Client: The target is a YbjQ family protein: MGKRCAKCGKEAGFFKSITFYKIGNEEYCADCGKEEIEKRISTIKITTTNNIEGYKVVDYIDIDSAEVVIGTGIFSEVEGNISDLFGARSSGFEEKLAKGKKFAMDKLKYDAMLKGGNAIIGVDLSYTEFDKNRIGIIVSGTVVKIEKS

The starting minibinder is: SKLLNDLLFFSQFPPSATAEVPNEDDGGLIRLILTLLPRDEDTGDIRVKVDVTYKDDSGIYEYNFDTLELTKISEDSTISDKIAQKVKDFFDNN

A model of the two together, with the target as the first chain:
């Protein structure tokens, strides 16, 4: 008896294969897995400031960062670790940059959640050029636990 | 490739992926454990380690998304060529 997606119940058919992705202790098909990641990080607060109005920091957990590398230009085939992920080989550079930024922020939120945090403060977004064909996107901050004041 | 894009996406989070590929010849399920490998330093090729289980048979393979080749890497594989071809077909069809 095969596995089923924890959310939609999808399973392998007589002629149809399926791939599962483990998130926490459950396994999901690709579509439900992406939704589940988004759901789990949706409550994580993120800010460039050292505090969030109406909340107090009750635990300073760790300094953390997330890094994403993207290719540059129309003919950039020196791709970072996420270019194939977005299907964006032919996309304009601005679109790649926006998707890479979002992905880096989501990765940082997910890492913060795994560390037991519910917020990230002092967030910094920076760009660095590795070489003429690649740009790194770096999002860093302090993982904290906050409570309403 | 949707499979490759999904593997790349999920490798940035929890890194575990499995697949179930039906064998219509006997109604069995070929079970795969997929581990995305670092890009090949010389070619830049994207490869995935494939732990194959089918009934009492097992083997470890590597699929190359750039060359479309499935290569046996365990010396003690008991996976038949027929099952290995079905695994290759699974990757090729994505």
């Amino acid at each position: 008896m095969g596995k089923r997606c924890a959310k939609c119940g999808k399973e392998a058919g007589f002629f149809k294969s399926i791939t599962f992705y483990k998130i926490g202790n459950e396994e999901y098909c690709a579509d439900c897995g992406k939704e589940e990641i988004e759901k789990r990080i949706s409550t994580i607060k993120i800010t460039t400031t050292n505090n969030i109005e109406g909340y107090k920091v009750v635990d300073y957990i760790d300094i953390d960062s997330a890094e994403v590398v993207i290719g540059t230009g129309i003919f950039s085939e020196v791709e970072g670790n996420i270019s194939d992920l977005f299907g964006a080989r032919s996309s304009g550079f601005e679109e790649k940059l926006a998707k890479g930024k979002k992905f880096a922020m989501d990765k940082l939120k997910y890492d913060a959640m795994l560390k037991g945090g519910n917020a990230i403060i002092g967030v910094d977004l920076s760009y660095t050029e590795f070489d003429k064909n690649r740009i790194g996107i770096i999002v860093s901050g302090t993982v904290v636990k906050i409570e309403k004041s | 490739s949707k499979l490759l894009n999904d593997l790349l996406f999920f490798s940035q989070f929890p890194p575990s992926a499995t697949a179930e590929v039906p064998n219509e010849d006997d109604g069995g399920l070929i079970r795969l454990i997929l581990t995305l490998l670092p890009r090949d330093e010389d070619t830049g090729d994207i490869r995935v380690k494939v732990d194959v289980t089918y009934k009492d048979d097992s083997g470890i393979y590597e699929y190359n998304f750039d060359t479309l080749e499935l290569t046996k890497i365990s010396e003690d594989s008991t996976i038949s060529d027929k099952i290995a071809q079905k695994v290759k077909d699974f990757f090729d069809n994505n």

Consultant: All structures and binding outcomes here are predictions, not measurements.

Client: Is binding enhanced by the binder substitutions F13H+A19M+F90Y?

Consultant: No, predicted binding is diminished. In the binder's first helix, F13 rests against target I37, F103, K107 and Y110; the smaller, more polar histidine loses these contacts. The other substitutions keep their partners, target T19 and S17, so F13H is the likeliest cause, though it isn't isolated.

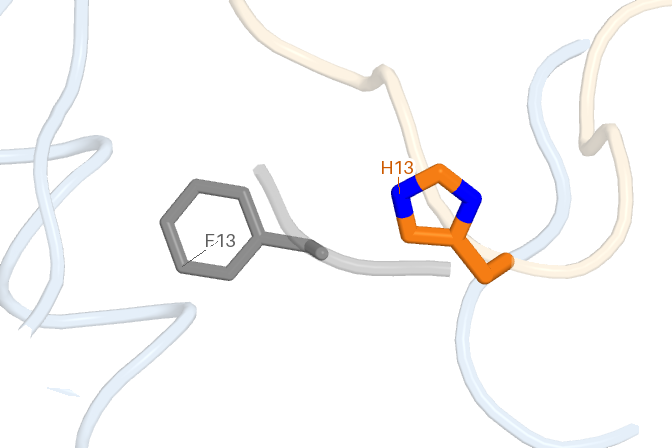
F13H, with the old binder overlaid on the new pose: old side chain gray, new orange, and no target residue (otherwise blue) close enough to draw. In every panel, a dashed line is a polar contact in that particular model; only those that persist from model to model count as bonds in the text.

Client: What's the binding verdict on P15A+E24P+L70F?

Consultant: Favorable: stronger predicted binding, making this the best design so far. Binder loop position 24 still meets target F14 and F15, whose rings may suit proline better than charged glutamate. Binder A15 only grazes target K22, and binder F70 has no stable target contact. No single substitution can take the credit.

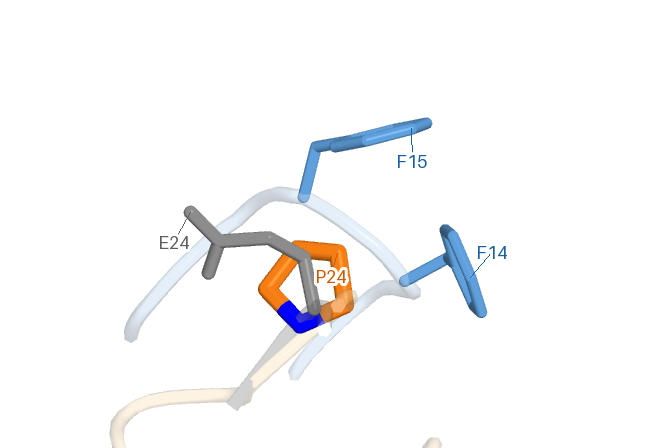
E24P beside target F14 and F15.

Client: Where does S16Y stand relative to the best design so far?

Consultant: Level in predicted binding, so it isn't kept. This loop position hydrogen-bonds to target K22 backbone to backbone, which either residue can do. Tyrosine adds packing against that lysine without evident benefit.

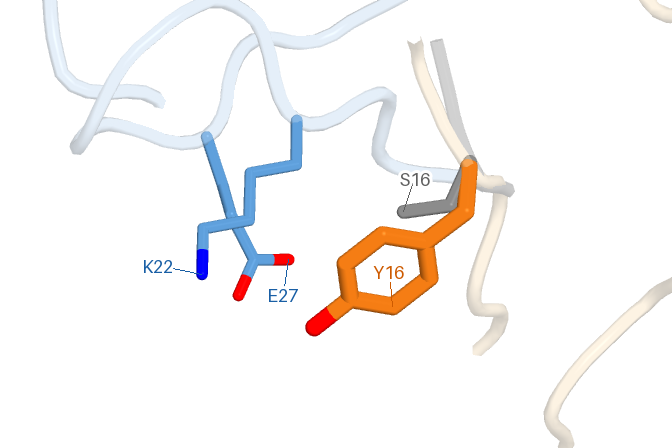
S16Y beside target K22 and E27.

Client: Is L3K+L8M+F10L worse at binding than the best design so far?

Consultant: Yes, it's predicted to be worse. Binder F10 lies among target Y21, A30, G33, K34 and I37; leucine no longer reaches G33 or I37, suggesting an underfilled site. In the same helix, L3K loses target T19, while L8M keeps target L85. Either loss could matter.

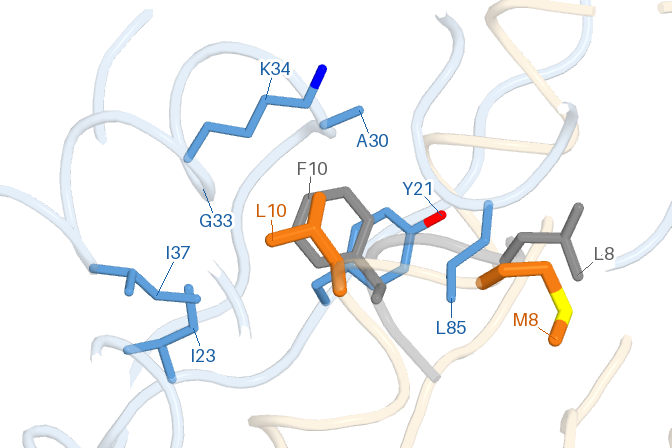
F10L and L8M with target Y21, A30, G33, K34, I37 and L85.

Client: Is D6A+F10I+E20N an improvement or a regression?

Consultant: A large predicted regression. Beforehand, binder D6 forms a salt bridge with target K34, binder F10 packs alongside, and binder strand residue E20 meets target G2, K3, I18 and F20. This candidate can't be placed reliably on the target, so its contacts can't tell us which change hurts.

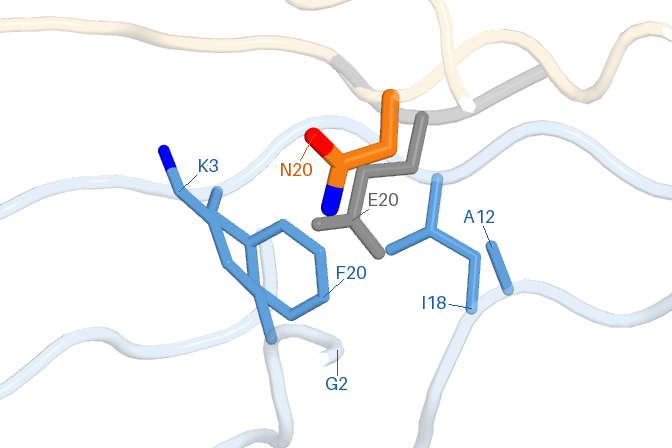
E20N with target G2, K3, I18 and F20.

Client: Tighter or looser binding after L7V+F9L+P22F?

Consultant: Looser, as modelled. Binder strand residue P22 nestles along target G13 through S17. Phenylalanine gains a backbone hydrogen bond to target S17 but loses target F15 and K16, while binder P24 loses target F14. In the helix, L7V still skims target Y21, and F9L keeps target K34 and F103 while adding L85. The cause remains unresolved.

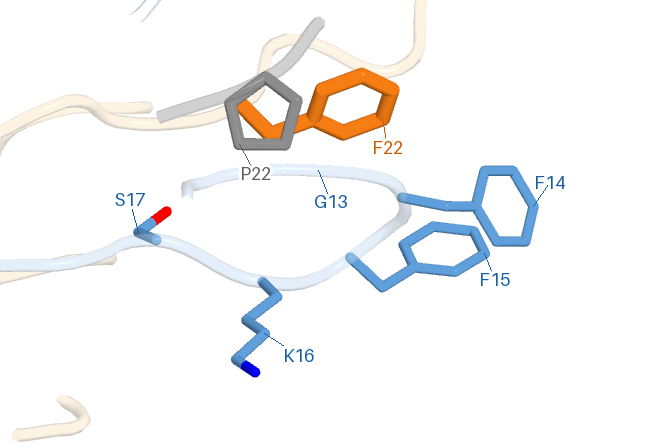
P22F with target G13 through S17.

Client: Does I46L enhance binding?

Consultant: No, predicted binding is essentially unaltered, and isoleucine stays. This loop residue trades a glancing contact with target D84 for one with target G80, so its exact shape probably matters little.

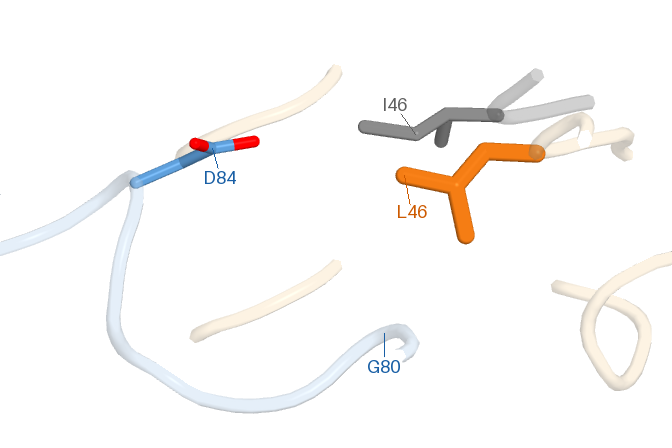
I46L near target G80 and D84.

Client: What's the verdict on N5M+F9Y+F13E?

Consultant: Unfavorable: far weaker predicted binding, with a shifted pose. F13E loses all of the ring's contacts, plausibly because a carboxylate suits that largely nonpolar patch poorly. F9Y keeps only target F103, N5M loses a faint touch on target L85, and binder D6 loses its salt bridge. Position 13 is again a suspect, though not isolated.

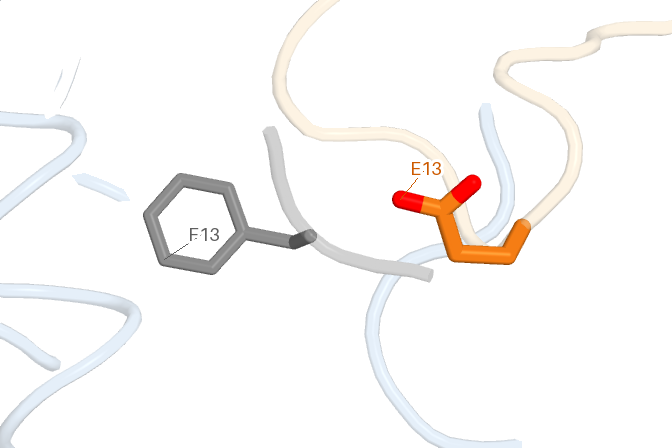
F13E, with the old binder overlaid on the new pose and no target residue close enough to draw.

Client: Where does P22W stand against the best design so far?

Consultant: Level in predicted binding, so proline stays. Tryptophan covers target G13, F14 and F15 and makes a backbone hydrogen bond to target S17. Binder L29 picks up target A12, but binder P24 loses both target phenylalanines. Gains and losses may cancel; bulk alone seems tolerable here.

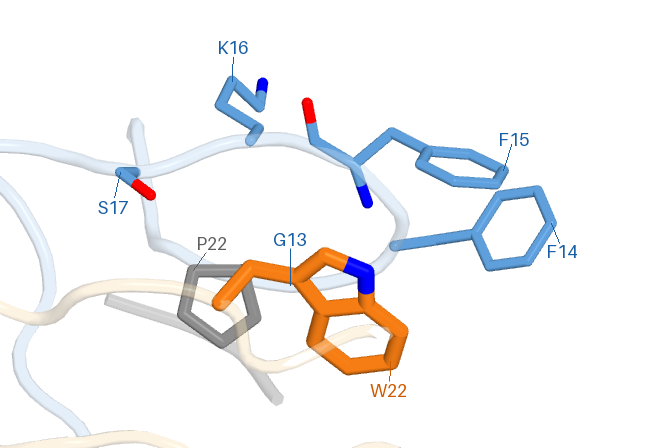
P22W with target G13 through S17.

Client: Is P14G worse at binding?

Consultant: No, it's predicted to be better, and becomes the best design so far. The loop proline leans on target Y110 and L114, whereas glycine has no lasting contact. Neighboring binder F13 gains target D106, and binder D6 loses target A30. A more flexible loop might help the ring settle, but contacts alone don't explain the gain.

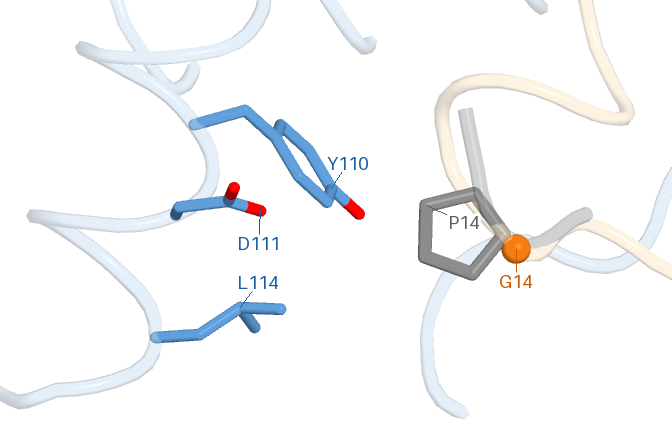
P14G near target Y110, D111 and L114.

Client: Is L3V an improvement or a regression?

Consultant: Neither; predicted binding is on par, and leucine stays. The shorter valine only brushes target T19 and Y21, suggesting that leucine's packing against T19 contributes little.

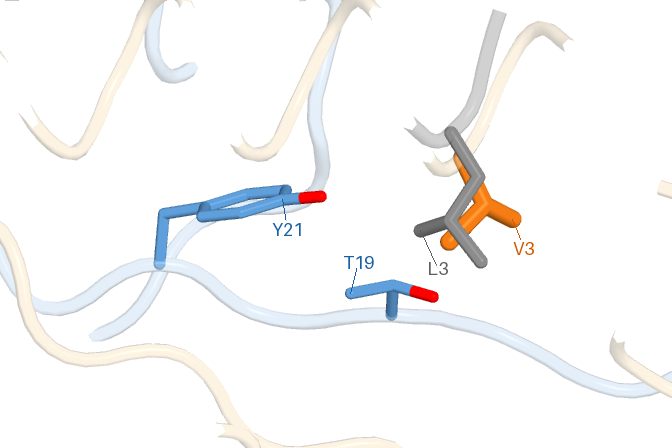
L3V near target T19 and Y21.

Client: Tighter or looser after S16R+A17Y+V21L?

Consultant: Looser, in the prediction. Arginine keeps the backbone bond and gains a salt bridge to target E27, but brings positive charge near target K3 and K22. On the strand, A17Y still meets target Y21, and V21L presses closer to target S17. Repulsion or crowding could be responsible.

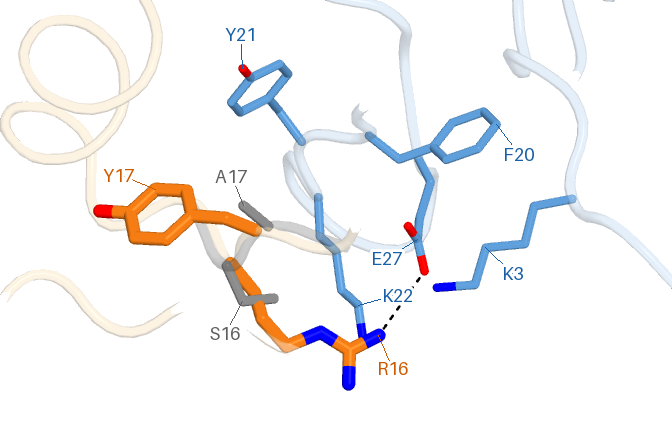
S16R and A17Y with target K3, Y21, K22 and E27.

Client: Is binding enhanced by A15W?

Consultant: No, computed binding is essentially unaltered, so alanine stays. Where alanine just skims target Y21, K22 and I23, tryptophan packs against them, reaches target Y28, G33, E36 and I37, and hydrogen-bonds to target Y110. The contacts don't explain why so much added packing brings no gain.

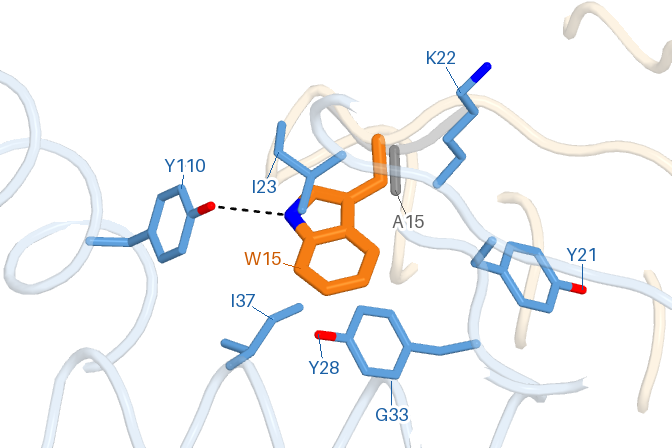
A15W among target Y21, K22, I23, Y28, G33, I37 and Y110.

Client: What's the binding verdict on F9Y alone?

Consultant: Indifferent: no real predicted change, and it isn't kept. The more polar ring holds target K34 and F103 but gives up target I37 and L85. This suggests F9Y alone doesn't account for the large drop with N5M+F9Y+F13E, although that candidate lacks P14G.

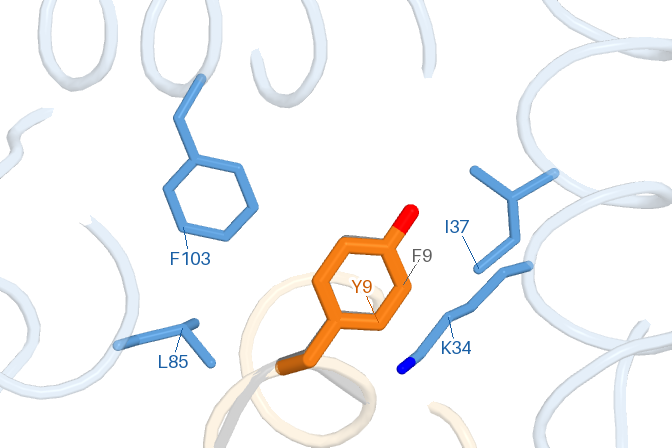
F9Y with target K34, I37, L85 and F103.

Client: Where does P38A stand?

Consultant: Level with the best design so far in predicted binding, so proline stays. Neither loop residue contacts the target consistently. Adjacent binder R39 gains a salt bridge with target D84, to no apparent advantage.

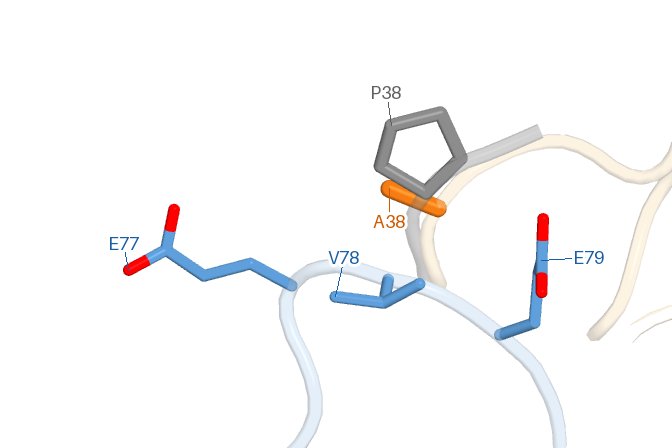
P38A near target E77, V78 and E79.

Client: Is D6E+F13I+S16T worse at binding?

Consultant: Yes, it's predicted to be worse. F13I keeps target I37 and Y110 but loses F103, D106 and K107, so being nonpolar may not suffice without the ring's reach. D6E exchanges the salt bridge to target K34 for a hydrogen bond to target Y21, while S16T preserves its backbone bond. Both helix substitutions could contribute.

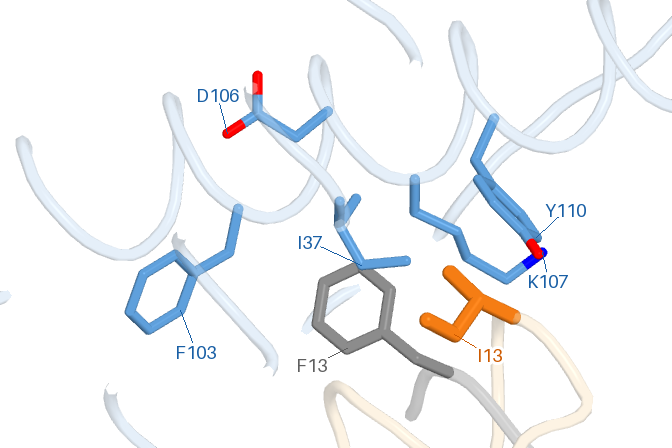
F13I with target I37, F103, D106, K107 and Y110.

Client: Which design is best overall?

Consultant: The one carrying P14G+P15A+E24P+L70F, predicted to bind far better than the start, with a confidently modelled interface: SKLLNDLLFFSQFGASATAEVPNPDDGGLIRLILTLLPRDEDTGDIRVKVDVTYKDDSGIYEYNFDTLEFTKISEDSTISDKIAQKVKDFFDNN

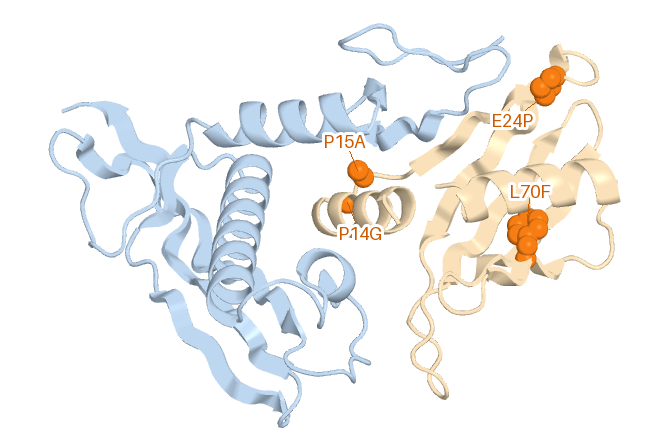
The final complex, with the target pale blue, the binder pale orange and side chains that differ from the start as orange spheres.

Client: What does this target want from a binder?

Consultant: The predictions favor an aromatic helix face: binder F10 against target Y21 and I37, binder F13 between target I37, F103 and Y110, and phenylalanine or tyrosine at position 9. Beside them, binder D6 pairs with target K34. Binder S16, T18 and E20 make backbone hydrogen bonds with target K22, F20 and I18, and binder prolines 22 and 24 cover target F14 and F15.

Glycine at binder position 14 is the only gain traced to a single substitution. With less certainty, since those changes come in groups, the predictions argue against polar or smaller residues at binder position 13, aliphatic ones at 10, replacing D6, and positive charge at 16. Extra contact alone doesn't ensure stronger predicted binding.